# Design review: a nanobody against a DUF2188 domain-containing protein

The target was a DUF2188 domain-containing protein from Gammaproteobacteria.

Target sequence: MMIKVQHQDHQWQVVQPDAAPVPFESGASAFDFANDLARAHHAETGDSSGVRVEVGEAFVDAVHYD

Starting nanobody, numbered sequentially along the chain: QVQLQESGGGLVQAGGSLRLSCAASGSVSNIRQMGWYRQAPGKLRELVAAITGGGSTRYADSVKGRFTISRDNAKNTVYLQMNSLKAEDTAVYYCNALRVDSHDAAQYWGQGTQVTVSS

Here is the predicted structure of the unmutated complex.
């Protein structure tokens, strides 16, 4: 599961597959929430998970759990 | 406003070892990940290894088992221990940091350090 942290229109969002985006006012809070989701998903399912962060016009891989 | 200073590159024979260091300075709060990328002439820059603030690590398949990334949080420094070096590891190695704070996400890059592996 790949979770995205993105900054659009002065709002941070955490986007996971098949769920509504979760808004944040702070990029730091959005990142911490996404990291916790990825870690929990891997711990509960055994599936690979990770976090990508929007930087400029691209996404940077930031966290990966195997 | 993050400066990255790399060191430890050089010339080494195949099968040898090198240890790269990257010290971060400036606005080092909210660095979420640091890592190493490399670029050989005529090739795209590729991830080598990365480590998060929590200690999670990631490696390119081509270096697994040979390279180890580590960090010293007190010094805001990451290290890349490179063992069993091959000619294919010859490249400029760049330190990278990802910072995510309340307002922005940004990447920072070091100047690069040359690693040359001879046969």
């Amino acid at each position: 599961m790949m979770i995205k942290v993105q900054h659009q229109d002065h709002q941070w969002q955490v986007v996971q597959p098949d769920a509504a985006p979760v808004p944040f006012e702070s990029g730091a809070s959005a990142f911490d929430f996404a990291n916790d989701l990825a870690r929990a998903h891997h711990a509960e399912t055994g599936d690979s998970s990770g976090v990508r962060v929007e930087v400029g016009e691209a996404f940077v891989d930031a966290v990966h759990y195997d | 406003q993050v400066q990255l200073q790399e060191s430890g590159g050089g010339l080494v024979q195949a099968g040898g070892s090198l240890r790269l260091s990257c010290a971060a300075s400036g606005s080092v709060s909210n660095i979420r990940q640091m890592g190493w990328y490399r670029q050989a002439p005529g090739k795209l820059r590729e991830l080598v290894a990365a480590i998060t603030g929590g200690g999670s690590t990631r490696y390119a398949d081509s270096v697994k088992g040979r390279f180890t990334i580590s960090r010293d949080n007190a010094k805001n420094t990451v290290y890349l221990q490179m063992n069993s070096l091959k000619a294919e590891d010859t490249a400029v190695y760049y330190c990278n940091a990802l910072r995510v704070d309340s307002h922005d996400a940004a990447q920072y890059w070091g100047q690069g350090t040359q690693v040359t592996v001879s046969s």

Nothing here was measured experimentally; all structures and binding effects are computational predictions.

## Round 1: Leu98→Trp

Should Leu98→Trp be made, the prediction ran, recognition of the target would deteriorate sharply from that of the starting design, the initial baseline. Leu98, in the binder's CDR3, had rested against target Val53 and Ala62. The tryptophan variant could not be placed reliably on the target, so its contacts were unknown. An indole ring was probably too bulky for the space beside these small hydrophobic residues. The mutation was dropped.

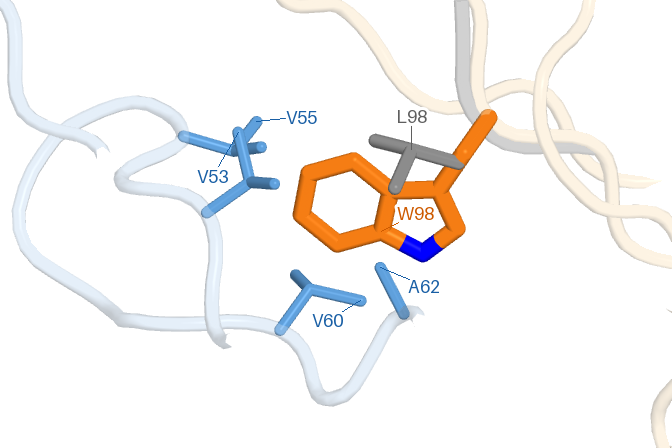
Leu98→Trp overlaid on the baseline pose, with the old side chain gray, the new one orange, and target Val53, Val55, Val60 and Ala62 blue. In every panel, a dashed line is a polar contact in that particular model; only those that persist from model to model count as bonds in the text.

## Round 2: Leu98→Arg/Ser102→Trp

Predicted binding strength for the Leu98→Arg/Ser102→Trp variant was far lower than for the baseline, which stayed in place. Ser102, also in CDR3, had hydrogen-bonded to target Ser26 and, through its backbone, to target Trp12 and Gly27. No dependable complex emerged for the variant. Burying arginine's charge beside target Val53 and Ala62 could have been costly enough alone, so the round said little about tryptophan at 102.

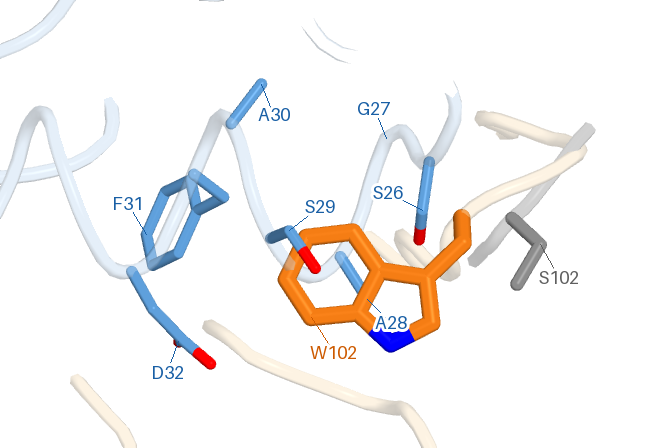
Ser102→Trp overlaid on the baseline pose, beside target residues Ser26 through Asp32.

## Round 3: Leu98→Ile/Gln107→Phe

As for Leu98→Ile/Gln107→Phe, the binder ended up with much worse predicted binding, and neither mutation was kept. In the baseline, CDR3 residue Gln107 lay against target Val60, near the patch covered by binder Leu98. The variant's position on the target was uncertain. Both replacements were hydrophobic, like that surface, so shape may have been the obstacle: isoleucine branches closer to the backbone than leucine, and phenylalanine adds a rigid ring. Either could have been responsible.

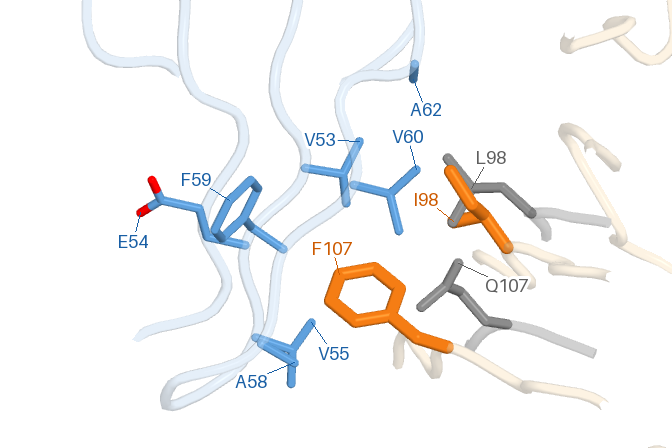
Leu98→Ile/Gln107→Phe, with target residues including Val53, Val55, Phe59, Val60 and Ala62.

## Round 4: Gln33→Leu/Arg58→Lys

The Gln33→Leu/Arg58→Lys variant was assessed next, and its computed binding was far weaker than the baseline's. Gln33 in CDR1 had hydrogen-bonded to the backbone of target Asp61 and touched target Ala62, while Arg58 in CDR2 lay against target Asp61 and His64. Leucine's side chain cannot form that hydrogen bond, and lysine keeps arginine's charge but lacks its broad, flat end. With no trustworthy structure and both changes made together, the cause remained open. Both were discarded.

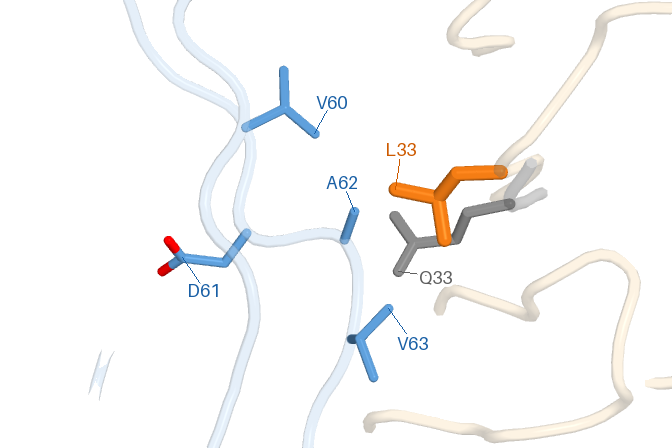
Gln33→Leu beside target Val60, Asp61, Ala62 and Val63.

## Round 5: Asp101→Val

With Asp101→Val present, the binder's hold on the target was expected to loosen greatly. This CDR3 aspartate had made backbone-to-backbone hydrogen bonds with target Gly27 and Ala28. Valine could in principle make the same bonds, yet the variant had no well-defined binding position. The aspartate side chain may have helped to shape the loop or favored its exposure to water. Asp101 stayed.

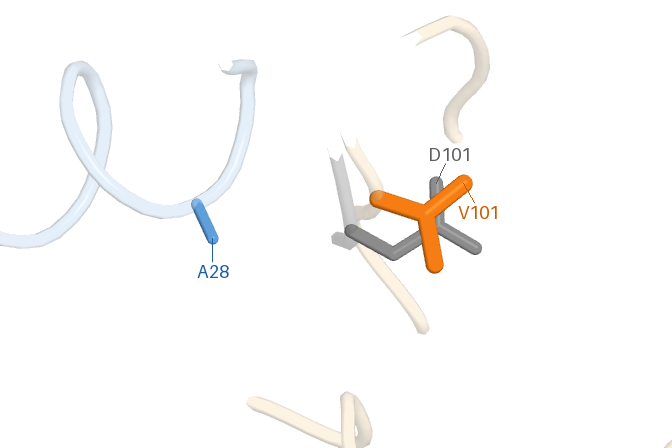
Asp101→Val next to target Ala28.

## Round 6: Leu98→Ala/Ser102→Thr

Modeling suggested that Leu98→Ala/Ser102→Thr loosened binding severely compared with the baseline, and the pair was set aside. The new contacts could not be established. Alanine would remove most of the side chain that had reached target Val53 and Ala62. Threonine would keep a hydroxyl for target Ser26 but add a branch beside the loop's hydrogen-bonded backbone. Lost packing at binder position 98 was a plausible cause, though not an isolated one.

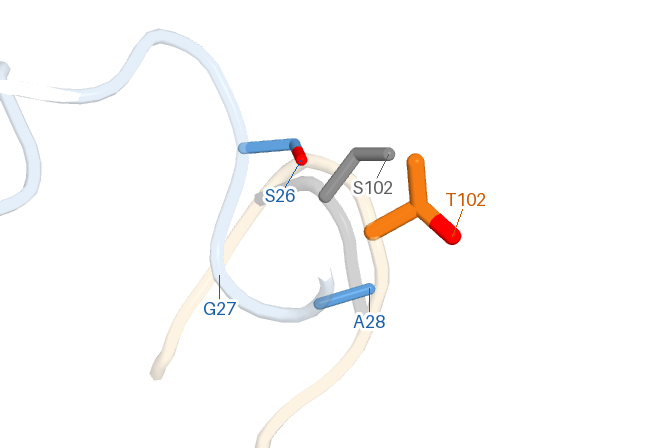
Ser102→Thr alongside target Ser26, Gly27 and Ala28.

## Round 7: Arg32→Ile/Leu98→Val

Were Arg32→Ile/Leu98→Val made, recognition of the target was predicted to deteriorate. Arg32 in CDR1 had formed a salt bridge with target Asp32 and leaned on target Ala28 and Phe31; isoleucine retained only the Phe31 contact. The shorter binder Val98 lost target Val53 and Ala62 and merely grazed Val60.

Elsewhere, binder Gln33 lost its bond to target Asp61, and binder Arg58 and Val100 parted from target His64 and Val53, respectively. New contacts from binder Val100 and Asp101 to target Trp12 apparently did not compensate. The baseline was unchanged.

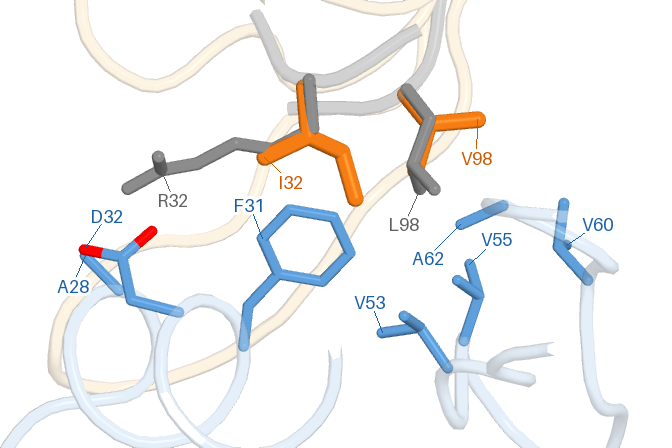
Arg32→Ile/Leu98→Val, with target residues including Phe31, Asp32, Val53, Val60 and Ala62.

## Round 8: Arg32→Leu/Ser102→Glu

Modeled binding strength for Arg32→Leu/Ser102→Glu seemed lower than for the baseline. Binder Leu32 still touched target Phe31 but gave up Ala28 and the salt bridge to Asp32. Binder Glu102 kept the backbone bond to target Trp12 while losing the bonds to Ser26 and Gly27.

Binder Val100 and Asp101 again gained contact with target Trp12, but the Gln33 hydrogen bond disappeared, as did the packing of binder Thr52 and Arg58 against target Val63 and His64. Both mutations removed polar interactions, so neither could be blamed alone. Neither was retained.

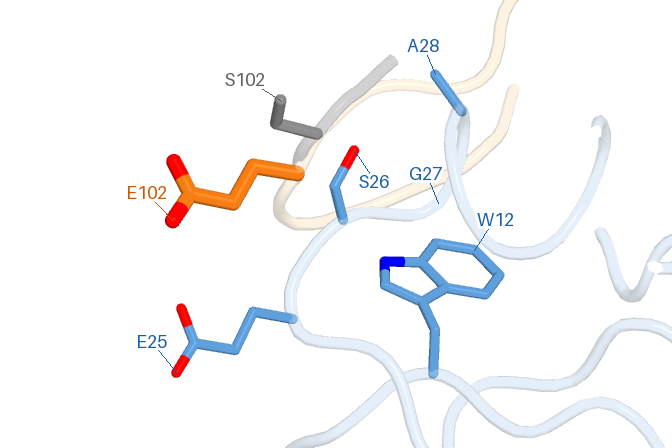
Ser102→Glu near target Trp12 and Glu25 through Ala28.

## Round 9: Arg58→Gly

As for Arg58→Gly, the binder came out binding far worse in the prediction, so arginine remained. Glycine removed the entire CDR2 side chain that had met target Asp61 and His64, and no credible bound arrangement was found. This single mutation indicated that Arg58 mattered, perhaps through its packing and its positive charge near the target aspartate. Glycine may also have made the local backbone too flexible.

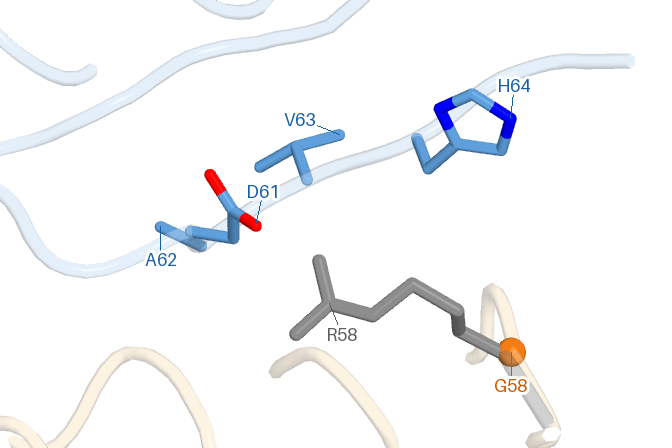
Arg58→Gly overlaid on the baseline pose, with target Asp61, Ala62, Val63 and His64.

## Round 10: Leu98→Met

The variant assessed here was Leu98→Met, and its predicted binding was weaker than the baseline's. Methionine preserved the contacts with target Val53 and Ala62 and extended to Val55 and Val60, but binder Val100 lost its contact with target Val53. Touching more of the surface did not help, possibly because the longer, more flexible side chain disturbed its neighbor's fit. Leucine was kept.

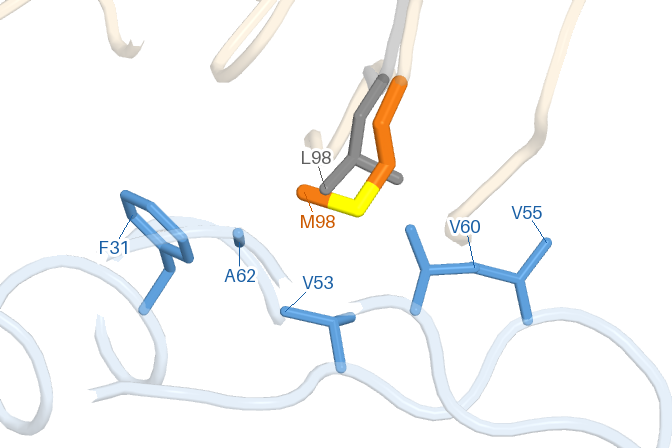
Leu98→Met among target Phe31, Val53, Val55, Val60 and Ala62.

## Round 11: Asp104→Glu

Provided Asp104→Glu was present, the binder's hold on the target was predicted to tighten. This CDR3 residue only brushed target Trp12, both before and after the change. Glutamate kept the negative charge and added a methylene group, but the contacts did not explain the gain. Glu104 was carried into the new baseline.

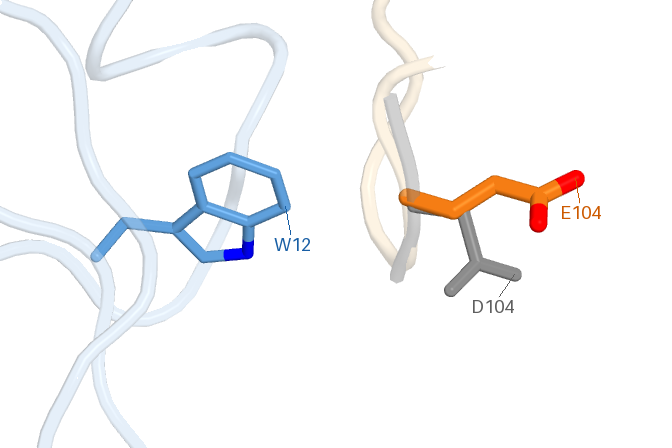
Asp104→Glu near target Trp12.

## Round 12: Ser102→Asp

The modeled complex suggested that Ser102→Asp tightened binding relative to the Glu104 baseline. Aspartate preserved serine's hydrogen bond to target Ser26 and the backbone bonds to target Trp12 and Gly27, and it also nestled against Ser26. A short carboxylate side chain may have fitted this target loop more closely while still accepting a hydrogen bond. The longer glutamate had lost that bond in round 8, albeit alongside another mutation. Asp102 joined the baseline.

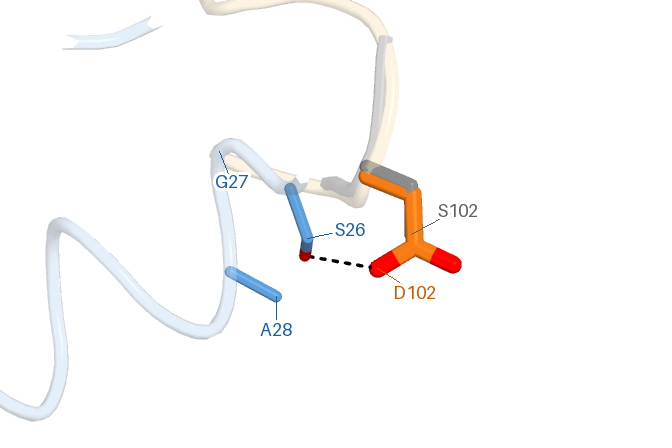
Ser102→Asp beside target Ser26, Gly27 and Ala28.

## Round 13: Gln33→Gly/Asp102→Gly

Should Gln33→Gly/Asp102→Gly be introduced, recognition was expected to deteriorate drastically. The pair removed the CDR1 side chain that met target Asp61 and Ala62 and the CDR3 side chain beside target Ser26. The resulting complex was too uncertain to interpret. Lost contacts or floppier loops could have accounted for the decline, with each site's share unknown. The baseline kept both residues.

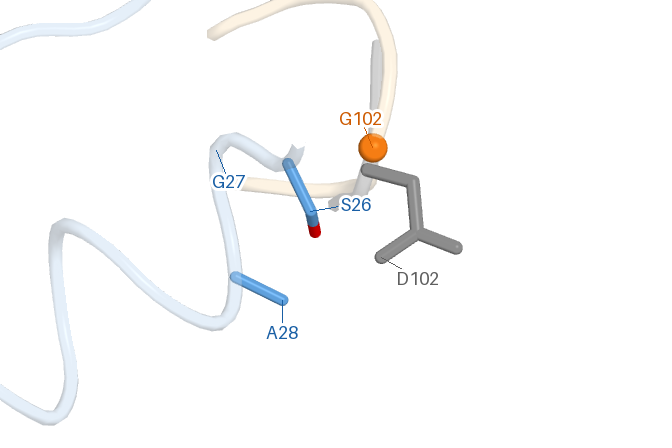
Asp102→Gly with target Ser26, Gly27 and Ala28.

## Round 14: Gln33→Arg/Ser56→Val

Computed binding strength for Gln33→Arg/Ser56→Val appeared higher than for the baseline. Binder Arg33 maintained the hydrogen bond to the backbone of target Asp61 and the contact with Ala62, while bringing positive charge near that acidic residue. In CDR2, Ser56 had only skimmed target His64 and Tyr65, whereas valine settled against Val63 and Tyr65. Binder Arg58 lost its packing against target Asp61.

Better charge complementarity and added hydrophobic contact were both reasonable explanations, but neither mutation was tried alone. Both entered the baseline.

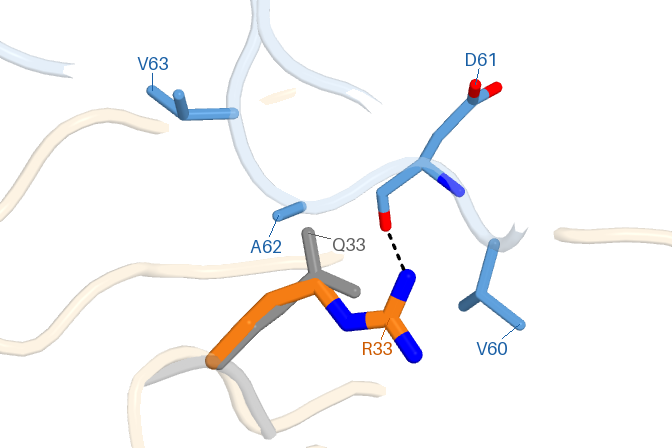
Gln33→Arg beside target Val60, Asp61, Ala62 and Val63.

## Round 15: Arg33→Lys

As for Arg33→Lys, the binder was predicted to bind about as well as before. Lysine reproduced the hydrogen bond to the backbone of target Asp61 and the contact with Ala62, and binder Leu98 additionally reached target Val60. Either long, positively charged hydrogen-bond donor seemed to suit the site. With no clear gain, the baseline retained Arg33.

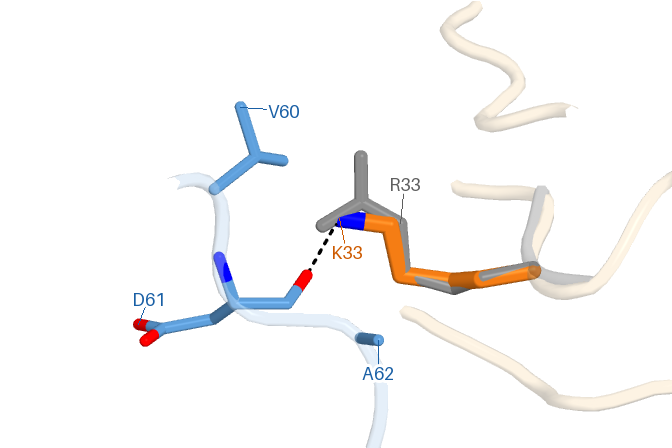
Arg33→Lys next to target Val60, Asp61 and Ala62.

## Round 16: Asp102→Phe

When Asp102→Phe was assessed, its modeled binding was on par with the baseline's. Phenylalanine gave up the hydrogen bond to target Ser26 but lay against Glu25 and Ser26 and kept the backbone bonds to Trp12 and Gly27. Backbone bonds from binder Asp101 to target Gly27 and from binder His103 to target His7, seen in the starting design, also returned. These gains may have offset the missing bond, and the site evidently had room for a ring. Asp102 stayed.

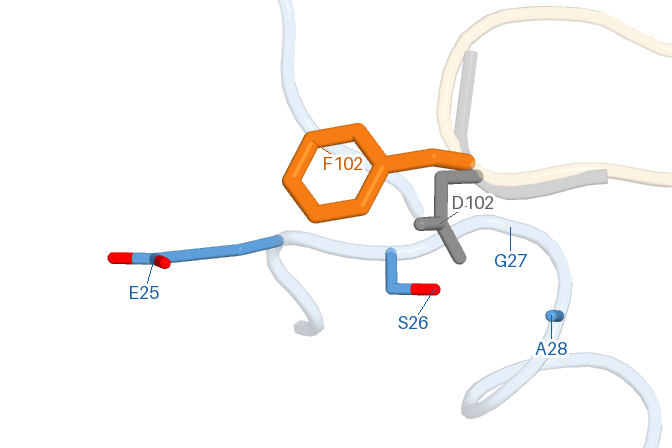
Asp102→Phe alongside target Glu25, Ser26, Gly27 and Ala28.

## Round 17: Asp101→Tyr

With Asp101→Tyr in place, the binder's hold was predicted to loosen. The residue's backbone hydrogen bond shifted from target Ala28 to Gly27, and binder Asp102 lost its bond to target Ser26, although binder Arg32 gained contact with target Ala28. As with valine, the result suggested that aspartate helped set the loop's geometry, even though its own target contacts ran through the backbone. The mutation was not adopted.

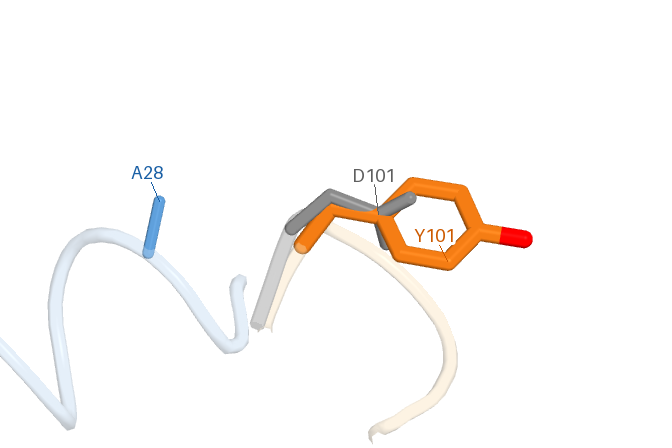
Asp101→Tyr next to target Ala28.

## The best design and what the target favors

The best design carried Gln33→Arg/Ser56→Val/Ser102→Asp/Asp104→Glu. It was predicted to bind far better than the starting nanobody, and its interface was modeled with confidence.

Final sequence: QVQLQESGGGLVQAGGSLRLSCAASGSVSNIRRMGWYRQAPGKLRELVAAITGGGVTRYADSVKGRFTISRDNAKNTVYLQMNSLKAEDTAVYYCNALRVDDHEAAQYWGQGTQVTVSS

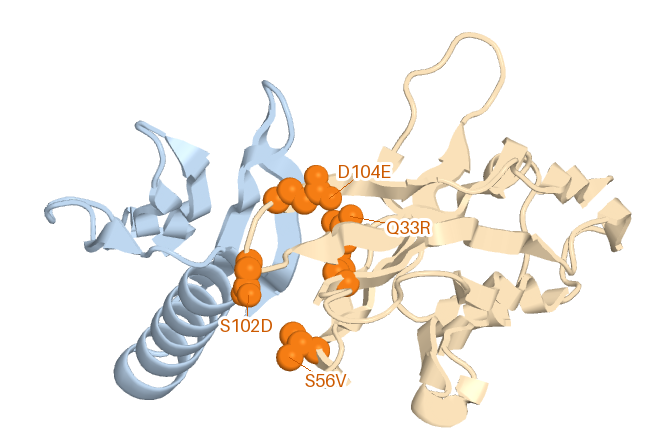
The final complex, with the target pale blue, the binder pale orange and the side chains that differ from the start as orange spheres.

Along the target's strands, the predictions favor closely fitted hydrophobic side chains supported by positive ones. Binder position 98 prefers leucine against target Val53 and Ala62, with binder Val100 covering target Gly27, Phe31 and Val53. Arginine or lysine at binder position 33 bonds to the backbone of target Asp61. Binder Arg58 forms a salt bridge with that aspartate in the final model and rests against target His64. Binder Val56 extends coverage to target Val63 and Tyr65, though its benefit was seen only together with Arg33. Binder Thr52, Ala105 and Gln107 add contacts with target Val63, Trp12 and Val60, respectively.

At the target's helix and the loop before it, the favored designs keep binder Arg32 opposite target Asp32, and a CDR3 backbone able to bond with target Trp12, Gly27 and Ala28. Within CDR3, the predictions prefer aspartate at 101, aspartate or phenylalanine at 102 and, for unclear reasons, glutamate at 104.

On the binder, the predictions argue most directly against replacing Leu98 or Asp101, or removing the Arg58 side chain. They also disfavor aliphatic residues at 32 and leucine or glycine at 33, although that evidence comes only from paired mutations.